# Swapping side chains on a nanobody against a plant autophagy-related protein

Our target is an autophagy-related protein from Pentapetalae: MGKATAKRFKEEFTLEQRVQESRDMIAKHPDRVPVVAERYKKSDLPDLDKKKFLVPRDMPVGQFIRTLSGRLGVDPGKAMFVFVGNTLPQISSTIESVYNSYKEEDGFLYMCYGTENTFGSL

Our starting binder is this nanobody, numbered sequentially along its chain: EVQLVESGGGLVQPGGSLRLSCVGSGRLYLADAMGWYRQAPGQEPEFLARIESDGTTKYADSVKGRFTISRDLAKSTVYLQMDYLKPEDTAVYYCNAIFRRPRIAAWGQGTQVTVSS

This is the structural model for those sequences.
């Protein structure tokens, strides 16, 4: 029944709106890729206030995680990771390689963030 | 950045043993903890074992007594010894490295373990 909680990016915008937005973002900044980062449903981290990012293509995933960690500012000392679909990308992979492999039809790469506690770790 | 590569998976009969290895490039010995998780098809990853930088170990109840985590810091390697394997242990096994400053978990790409007669 009613999960009247924070809306996901795909629930907030139509496919056509998302396609137009990603095309505009890429046209303005061809050295970057559009990424949507949202909280993993089982994480105790807060939701981000801004979910959309233009990420440099050559940025390692690990550096992007550091950027997200800084914005969230919670649970210092806990390690963060990101999920792409059912995949846990290596932190040494570039954002471009992850984008090319996993971008969705709307032109966005979708990531979920969590912490080391997410899967039952102590 | 640290890269992790798991190996040692394969097909094994019930009751058998395997030893998984996880070799890290870069500065793995700076990790605050290293661990093993597994993911069966259609499931989320499951924690199995962790070794802290001080050598303290923790295990999931489902594998306690059968699995042993260890490490060789000189070789930048973490091991998971798996004994008395069951069909339920069939999964892709991932190692990870936990850095708490900055707050990053590094993961490998996994190695398949299949327990089947």
């Amino acid at each position: 029944m009613g999960k009247a909680t924070a809306k996901r990016f795909k629930e907030e915008f139509t496919l056509e709106q998302r396609v137009q937005e990603s095309r505009d973002m890429i046209a303005k900044h061809p050295d970057r890729v559009p990424v949507v980062a949202e909280r993993y449903k089982k994480s105790d981290l807060p939701d981000l206030d801004k979910k959309k990012f233009l990420v440099p293509r050559d940025m390692p995933v690990g550096q992007f995680i550091r950027t997200l960690s800084g914005r969230l500012g919670v649970d210092p000392g806990k390690a963060m990771f990101v999920f792409v679909g059912n995949t846990l990308p290596q932190i040494s992979s570039t954002i471009e390689s992850v984008y090319n492999s996993y971008k969705e039809e709307d032109g966005f790469l979708y990531m979920c963030y969590g912490t080391e506690n997410t899967f039952g770790s102590l | 950045e640290v890269q992790l590569v798991e190996s040692g998976g394969g097909l094994v009969q019930p009751g058998g043993s395997l030893r998984l290895s996880c070799v890290g490039s870069g500065r793995l010995y700076l990790a605050d903890a290293m661990g093993w998780y597994r993911q069966a098809p259609g499931q989320e990853p499951e924690f199995l074992a962790r070794i802290e930088s001080d050598g303290t170990t923790k295990y999931a109840d489902s594998v306690k007594g059968r699995f042993t985590i260890s490490r060789d810091l000189a070789k930048s390697t973490v091991y998971l010894q798996m004994d008395y394997l069951k069909p339920e242990d069939t999964a892709v096994y991932y190692c990870n490295a936990i850095f708490r400053r900055p707050r990053i978990a590094a993961w490998g790409q996994g190695t398949q373990v299949t327990v089947s007669s």

Every structure we discuss is a computer model, and every binding outcome is a prediction drawn from those models.

## 1. Ala105Leu

We begin in the binder's CDR3, where Ala105 forms a backbone hydrogen bond with the target's Met80. With Ala105Leu in place, the binder is predicted to underperform the starting design, which remains our baseline. The mutant has no reliable modeled position, so we can only suspect that leucine fits awkwardly beside the target's strand.

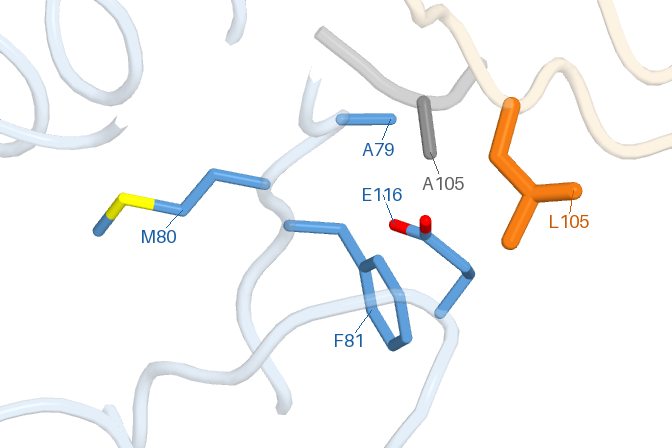
Ala105Leu near target Ala79, Met80, Phe81 and Glu116, with the old side chain gray, the new one orange and the target blue. Dashes in these pictures mark polar contacts in a single prediction; the discussion ignores those that don't recur across predictions.

## 2. Ala105Val

Take the same alanine, bonded to target Met80, and try valine. The Ala105Val mutation boosts predicted affinity, and becomes our baseline. Valine keeps the backbone bond and adds contact with the target's Ala79, Met80 and Phe81. Its compact, branched side chain suits strands, and probably fills space that alanine leaves empty.

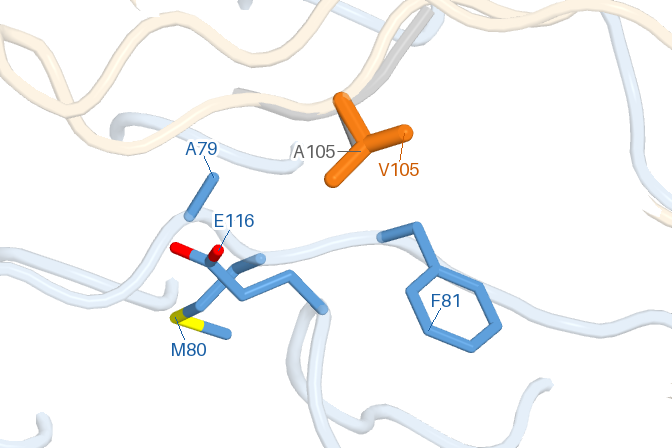
Ala105Val beside target Ala79, Met80, Phe81 and Glu116.

## 3. Arg103Glu

The binder's Arg103, also in CDR3, hydrogen-bonds to target Ser69 and the Val74 backbone, touches Lys78, and pairs its own backbone with Met80. It would seem that Arg103Glu leaves predicted affinity far lower. No dependable complex emerges. Glutamate is shorter and oppositely charged, and presumably cannot replace the hydrogen bonds that arginine's side chain donates.

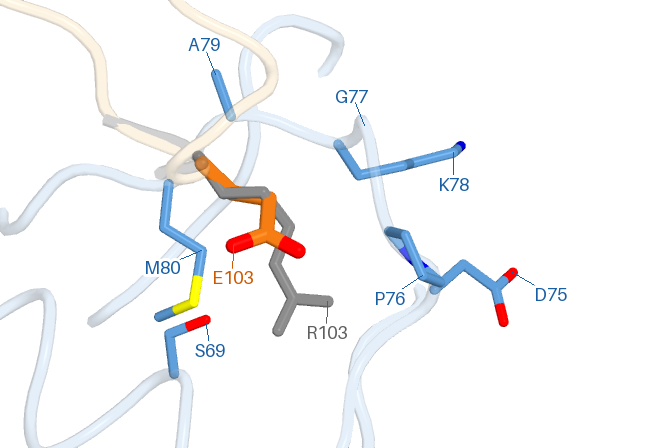
Arg103Glu among target Ser69, Pro76, Lys78 and Met80.

## 4. Phe99Tyr, Arg100Tyr and Arg103Thr

Now three CDR3 swaps together. Phe99 grazes the target's Ala79, Arg100 touches Gly77 and forms a salt bridge with Glu116, and Arg103 has the bonds we just met. If the binder undergoes all three, its complex is expected to form far less readily. Its placement is uncertain. Losing both arginines could explain this, but we cannot apportion blame.

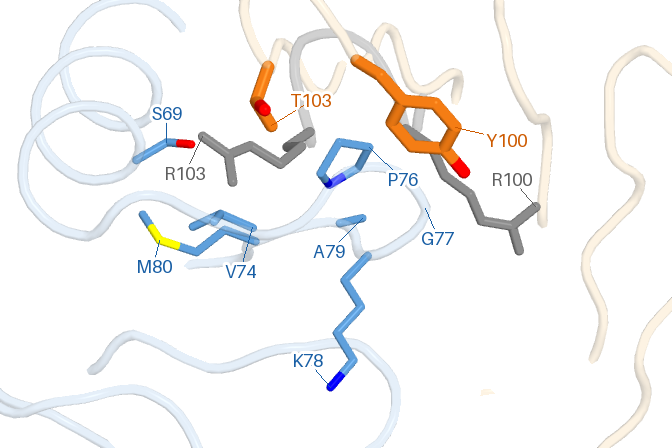
Arg103Thr and Arg100Tyr near target Ser69, Val74, Gly77 and Met80.

## 5. Pro102Gln

Pro102, in the binder's CDR3, rests against Arg66 on a target helix. With Pro102Gln in place, the binder is predicted to outbind the baseline, so we keep the swap. Yet glutamine makes no lasting target contact, and binder Arg50 loses a hydrogen bond to target Ser121. The contacts don't explain the gain; perhaps removing proline's rigid ring lets the loop settle.

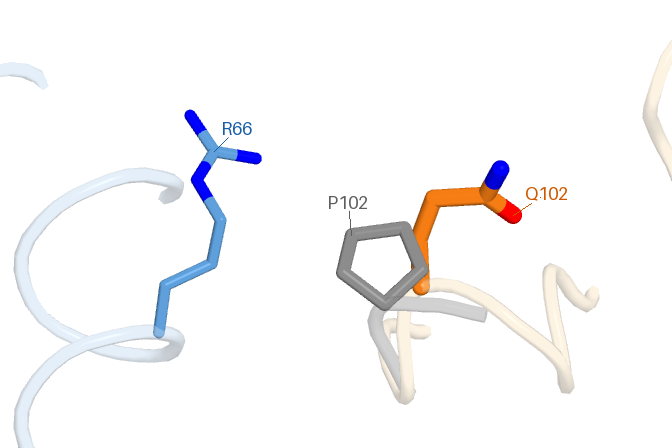
Pro102Gln beside target Arg66.

## 6. Ile104Val

Next door, the binder's Ile104 touches target Gly62, Ile65 and Ile91. The Ile104Val mutation boosts computed affinity, and we carry it forward. Valine keeps Gly62 and Ile65 but gives up Ile91. Meanwhile, hydrogen bonds form from binder Arg103 to target Ser69 and from binder Gln109 to target Gln90. A smaller side chain may let the loop sit better against the helix.

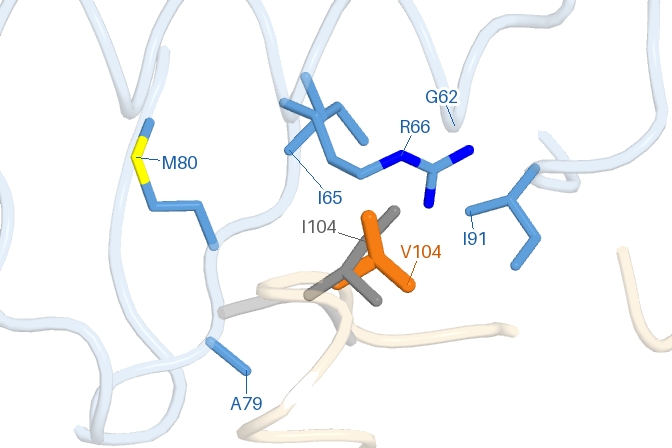
Ile104Val among target Gly62, Ile65, Arg66 and Ile91.

## 7. Val104Trp

What about a large ring in place of that valine, against target Gly62 and Ile65? It would seem that Val104Trp leaves modeled affinity much lower. Tryptophan additionally reaches the target's Arg66 and Ile91, but binder Glu1 loses its salt bridge to Arg66 and its contacts with Ile91 and Ser92. The ring plausibly crowds out the binder's own N-terminus.

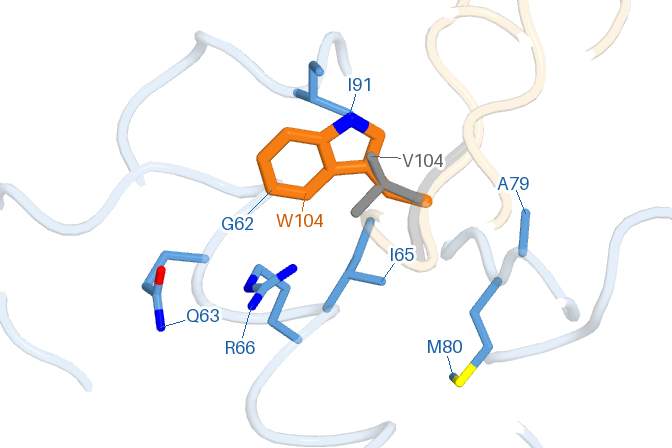
Val104Trp among target Gly62, Ile65, Arg66 and Ile91.

## 8. Arg50Lys

We move to CDR2, where the binder's Arg50 lies against the target's last residue, Leu122. If the binder undergoes Arg50Lys, its complex is predicted to form about as readily, and the baseline stays. Lysine only brushes target Ser121 and Leu122. Either long, positive side chain seems acceptable here.

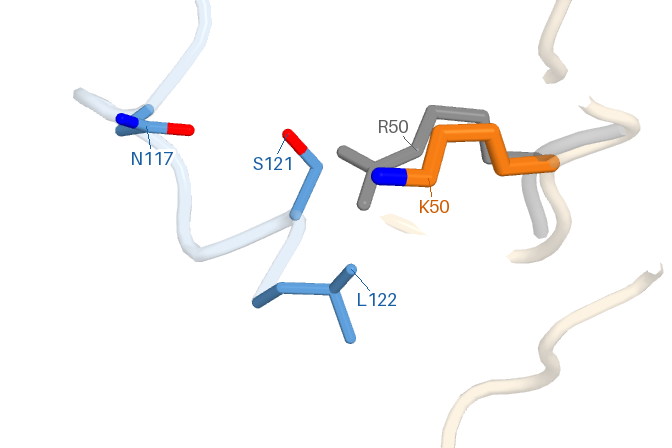
Arg50Lys near target Asn117, Ser121 and Leu122.

## 9. Tyr29Asp, Arg50Lys and Arg100His

This mutant changes all three binder loops. Tyr29, in CDR1, has no consistent target contact; Arg50 touches Leu122; Arg100 touches Gly77 and forms a salt bridge with Glu116. With these swaps in place, the binder is predicted to outbind the baseline, and all three stay.

Asp29 makes no lasting contact either, and Lys50 touches target Leu122. His100 hydrogen-bonds to the target's Gly77 backbone and Glu116, and touches Lys78, while binder Gln102 gains a backbone hydrogen bond to target Arg66. Histidine is a tempting explanation, but nothing isolates its contribution.

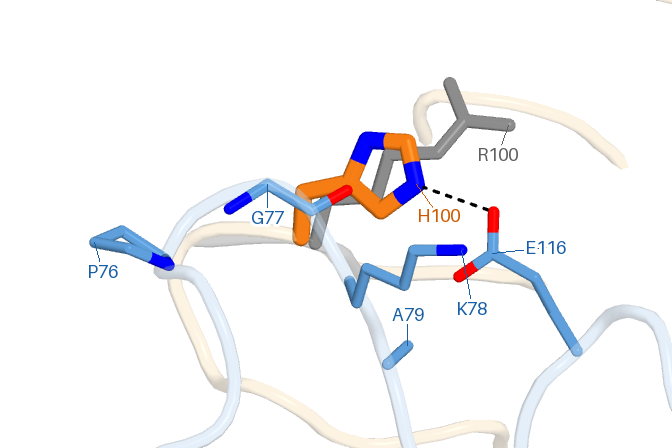
Arg100His near target Gly77, Lys78 and Glu116.

## 10. Gln102Pro

Now we return proline to binder position 102, where glutamine's backbone bonds to target Arg66. The Gln102Pro mutation severely compromises predicted affinity. Proline touches Arg66 without that bond, and binder Glu1 and Val104 both lose target Gly62. Together with mutant 5, this suggests that proline constrains the backbone unfavorably.

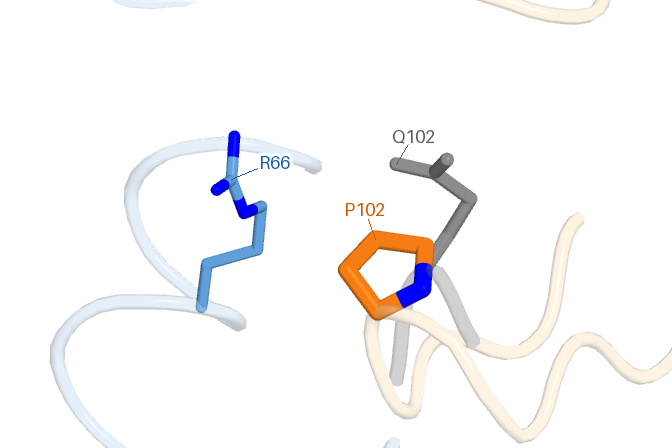
Gln102Pro beside target Arg66.

## 11. Gln102Leu, Val104Ile and Val105Leu

Binder Gln102 bonds to target Arg66, Val104 touches Gly62 and Ile65, and Val105 sits against Ala79, Met80, Phe81 and Glu116. It would seem that swapping all three leaves computed affinity lower. Leu102 merely skims Arg66, Ile104 trades Ile65 for Arg66 and Ile91, and Leu105 keeps only its backbone bond with Met80, though it still touches the other three. Binder Glu1 also loses its salt bridge. Extra bulk may be responsible, but no swap is isolated.

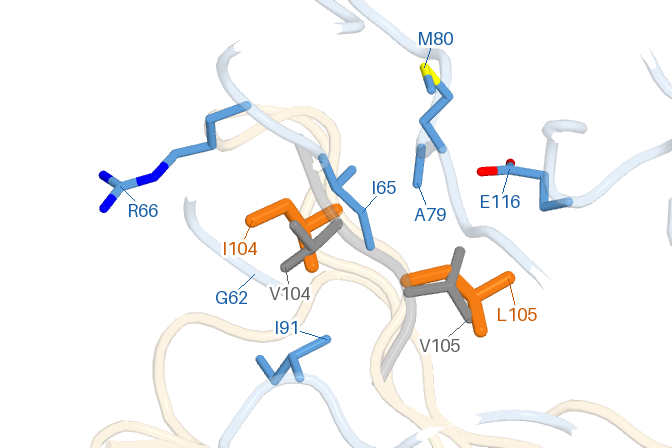
Val105Leu and Val104Ile near target Gly62, Ile65, Met80 and Ile91.

## 12. Lys50Phe, Lys58Met and Ile98Ser

The binder's CDR2 lysines, Lys50 and Lys58, both touch target Leu122, while Ile98 in CDR3 touches Glu116. If the binder undergoes these swaps, its complex is expected to form much less readily. The model gives no trustworthy arrangement. Removing positive charge near the target's C-terminus could matter, as could shrinking Ile98; we cannot separate them.

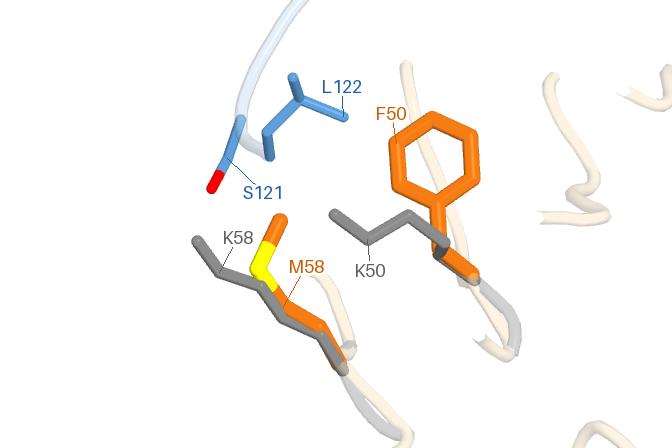
Lys50Phe and Lys58Met, overlaid on the baseline's pose, near target Ser121 and Leu122.

## 13. Arg103Ile

Back to binder Arg103, which bonds to the target's Ser69, Val74 and Met80. With Arg103Ile in place, the binder is predicted to underperform the baseline. Only the backbone pairing with Met80 survives at this position. New hydrogen bonds from binder Gln39 and Gln109 to target Asn86 and Gln90 apparently cannot make up for arginine's polar tip.

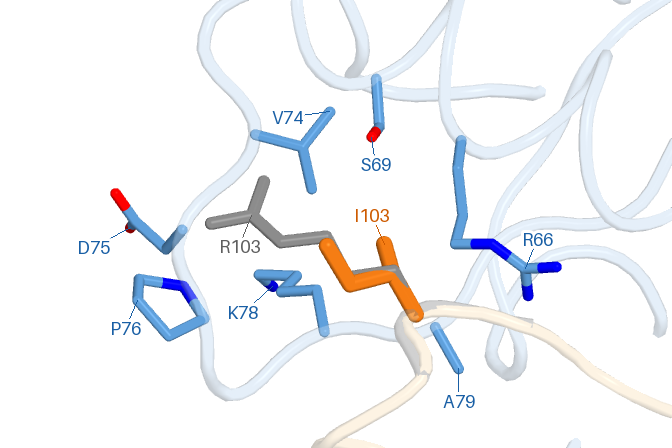
Arg103Ile near target Ser69, Val74 and Pro76.

## 14. Arg103Gln, Val105Lys and Ala106Leu

Here we change that same arginine, along with binder Val105 against the target's Met80 strand and Ala106 against target Ile91. The triple mutation sharply compromises predicted affinity, and leaves no credible complex to inspect. It shortens a hydrogen-bond donor, puts charge on a largely nonpolar patch and enlarges a small residue; any of these might contribute.

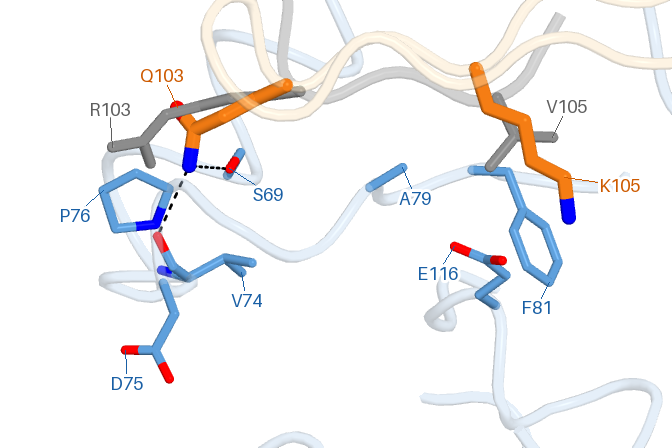
Arg103Gln and Val105Lys near target Ser69, Val74, Phe81 and Glu116.

## 15. Val105Glu

Recall that binder Val105 touches target Glu116 as well as Ala79, Met80 and Phe81. It would seem that Val105Glu leaves modeled affinity far lower. Glutamate keeps the Met80 backbone pairing and even hydrogen-bonds to Glu116's backbone. But that brings two negative side chains close together, and their repulsion probably outweighs the new bond.

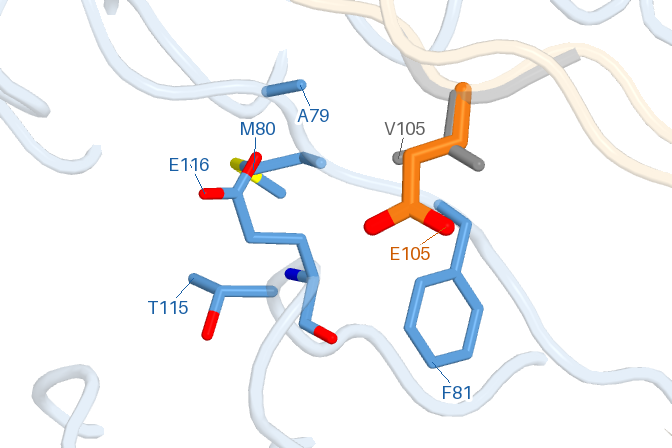
Val105Glu beside target Ala79, Met80, Phe81 and Glu116.

## 16. Arg103Val

Now valine replaces binder Arg103, with its bonds to target Ser69, Val74 and Met80. If the binder undergoes Arg103Val, its complex is predicted to form less readily. Valine touches Ser69 and preserves the Met80 pairing, but the other hydrogen bonds disappear. As with isoleucine, backbone pairing seems insufficient without arginine's reach and donors.

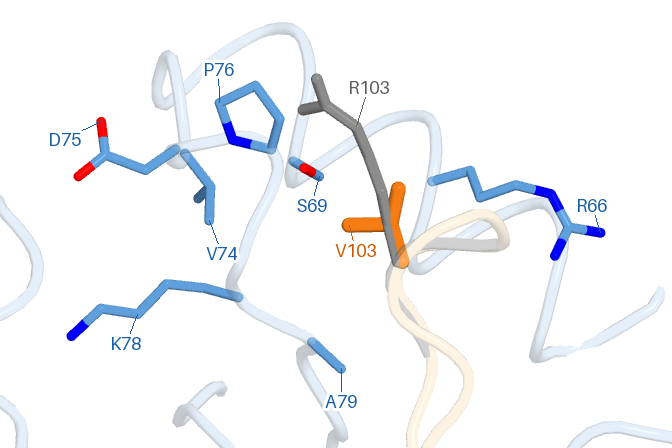
Arg103Val near target Ser69, Val74 and Pro76.

## 17. Val105Thr

Threonine offers much the same shape as binder Val105, which nestles against target Ala79, Met80, Phe81 and Glu116. With Val105Thr in place, the binder is expected to underperform the baseline. Just the Met80 backbone bond and Phe81 contact remain there, and binder Gln102 loses its bond to target Arg66. Trading a methyl for a hydroxyl suggests that nonpolar character matters alongside shape.

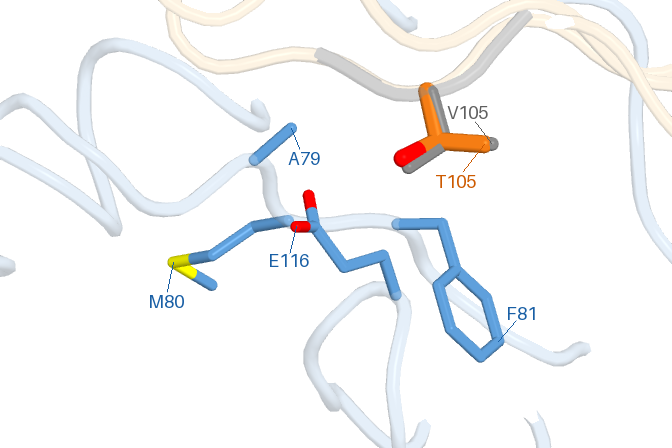
Val105Thr beside target Ala79, Met80, Phe81 and Glu116.

## 18. Ala106Phe

Ala106, at the end of the binder's CDR3, touches target Ile91. The Ala106Phe mutation greatly compromises computed affinity. Phenylalanine still touches Ile91, and binder Tyr37 and Gln39 gain hydrogen bonds, but binder Glu1 loses target Pro60, Gly62 and its Arg66 salt bridge. The ring may displace the N-terminus without finding a new partner itself.

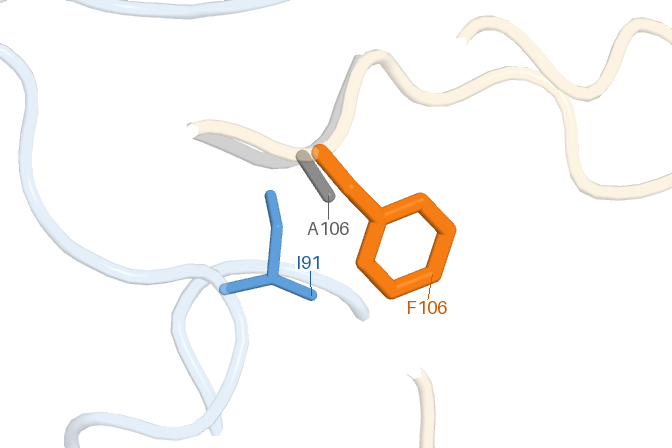
Ala106Phe beside target Ile91.

## 19. Val104Trp

We revisit binder Val104, still against target Gly62 and Ile65, now with mutant 9's swaps present. It would seem that Val104Trp leaves predicted affinity lower. Tryptophan again adds the target's Arg66 and Ile91, while binder Glu1 loses Pro60, Gly62 and its salt bridge. Crowding again seems likely.

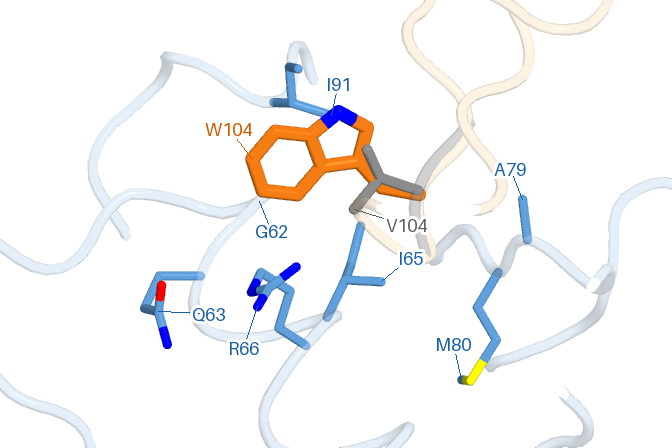
Val104Trp among target Gly62, Ile65, Arg66 and Ile91.

## What this target wants

Our best design is mutant 9, carrying Tyr29Asp, Arg50Lys, Arg100His, Pro102Gln, Ile104Val and Ala105Val. Its interface is modeled with confidence, and it is predicted to bind far better than the start.

Here is its sequence: EVQLVESGGGLVQPGGSLRLSCVGSGRLDLADAMGWYRQAPGQEPEFLAKIESDGTTKYADSVKGRFTISRDLAKSTVYLQMDYLKPEDTAVYYCNAIFHRQRVVAWGQGTQVTVSS

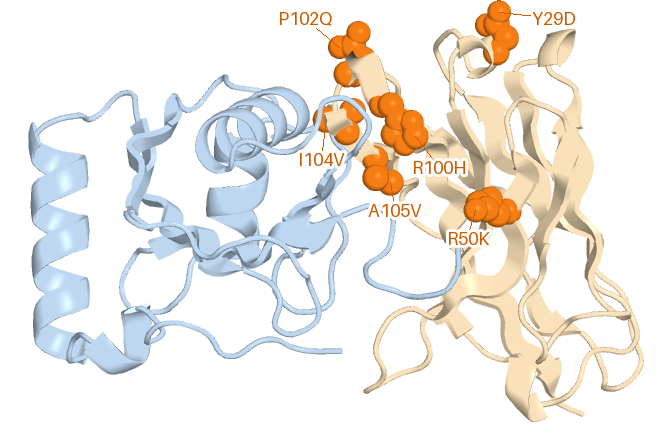
The whole final complex, with the target pale blue, the binder pale orange and side chains that differ from the start as orange spheres.

The predictions favor a CDR3 whose backbone pairs with target Met80 through binder positions 103 and 105. At 103 they favor arginine, reaching target Ser69 and Val74. At 104 and 105 they favor compact, nonpolar valines, and at 106 a small alanine. Position 102 does better with glutamine than proline. Histidine at 100 suits the target's Gly77 and Glu116, though its benefit is never tested alone.

Around that core, the favored design keeps its lysines against target Leu122, salt bridges from binder Glu1 and Glu44 to target Arg66 and Lys42, and framework contacts with target Phe83, Leu88 and Phe119.

So the predictions advise against replacing Arg103, putting proline at 102, making 105 polar, acidic or bulkier, and adding large rings at 104 or 106, where they appear to unseat the binder's own Glu1.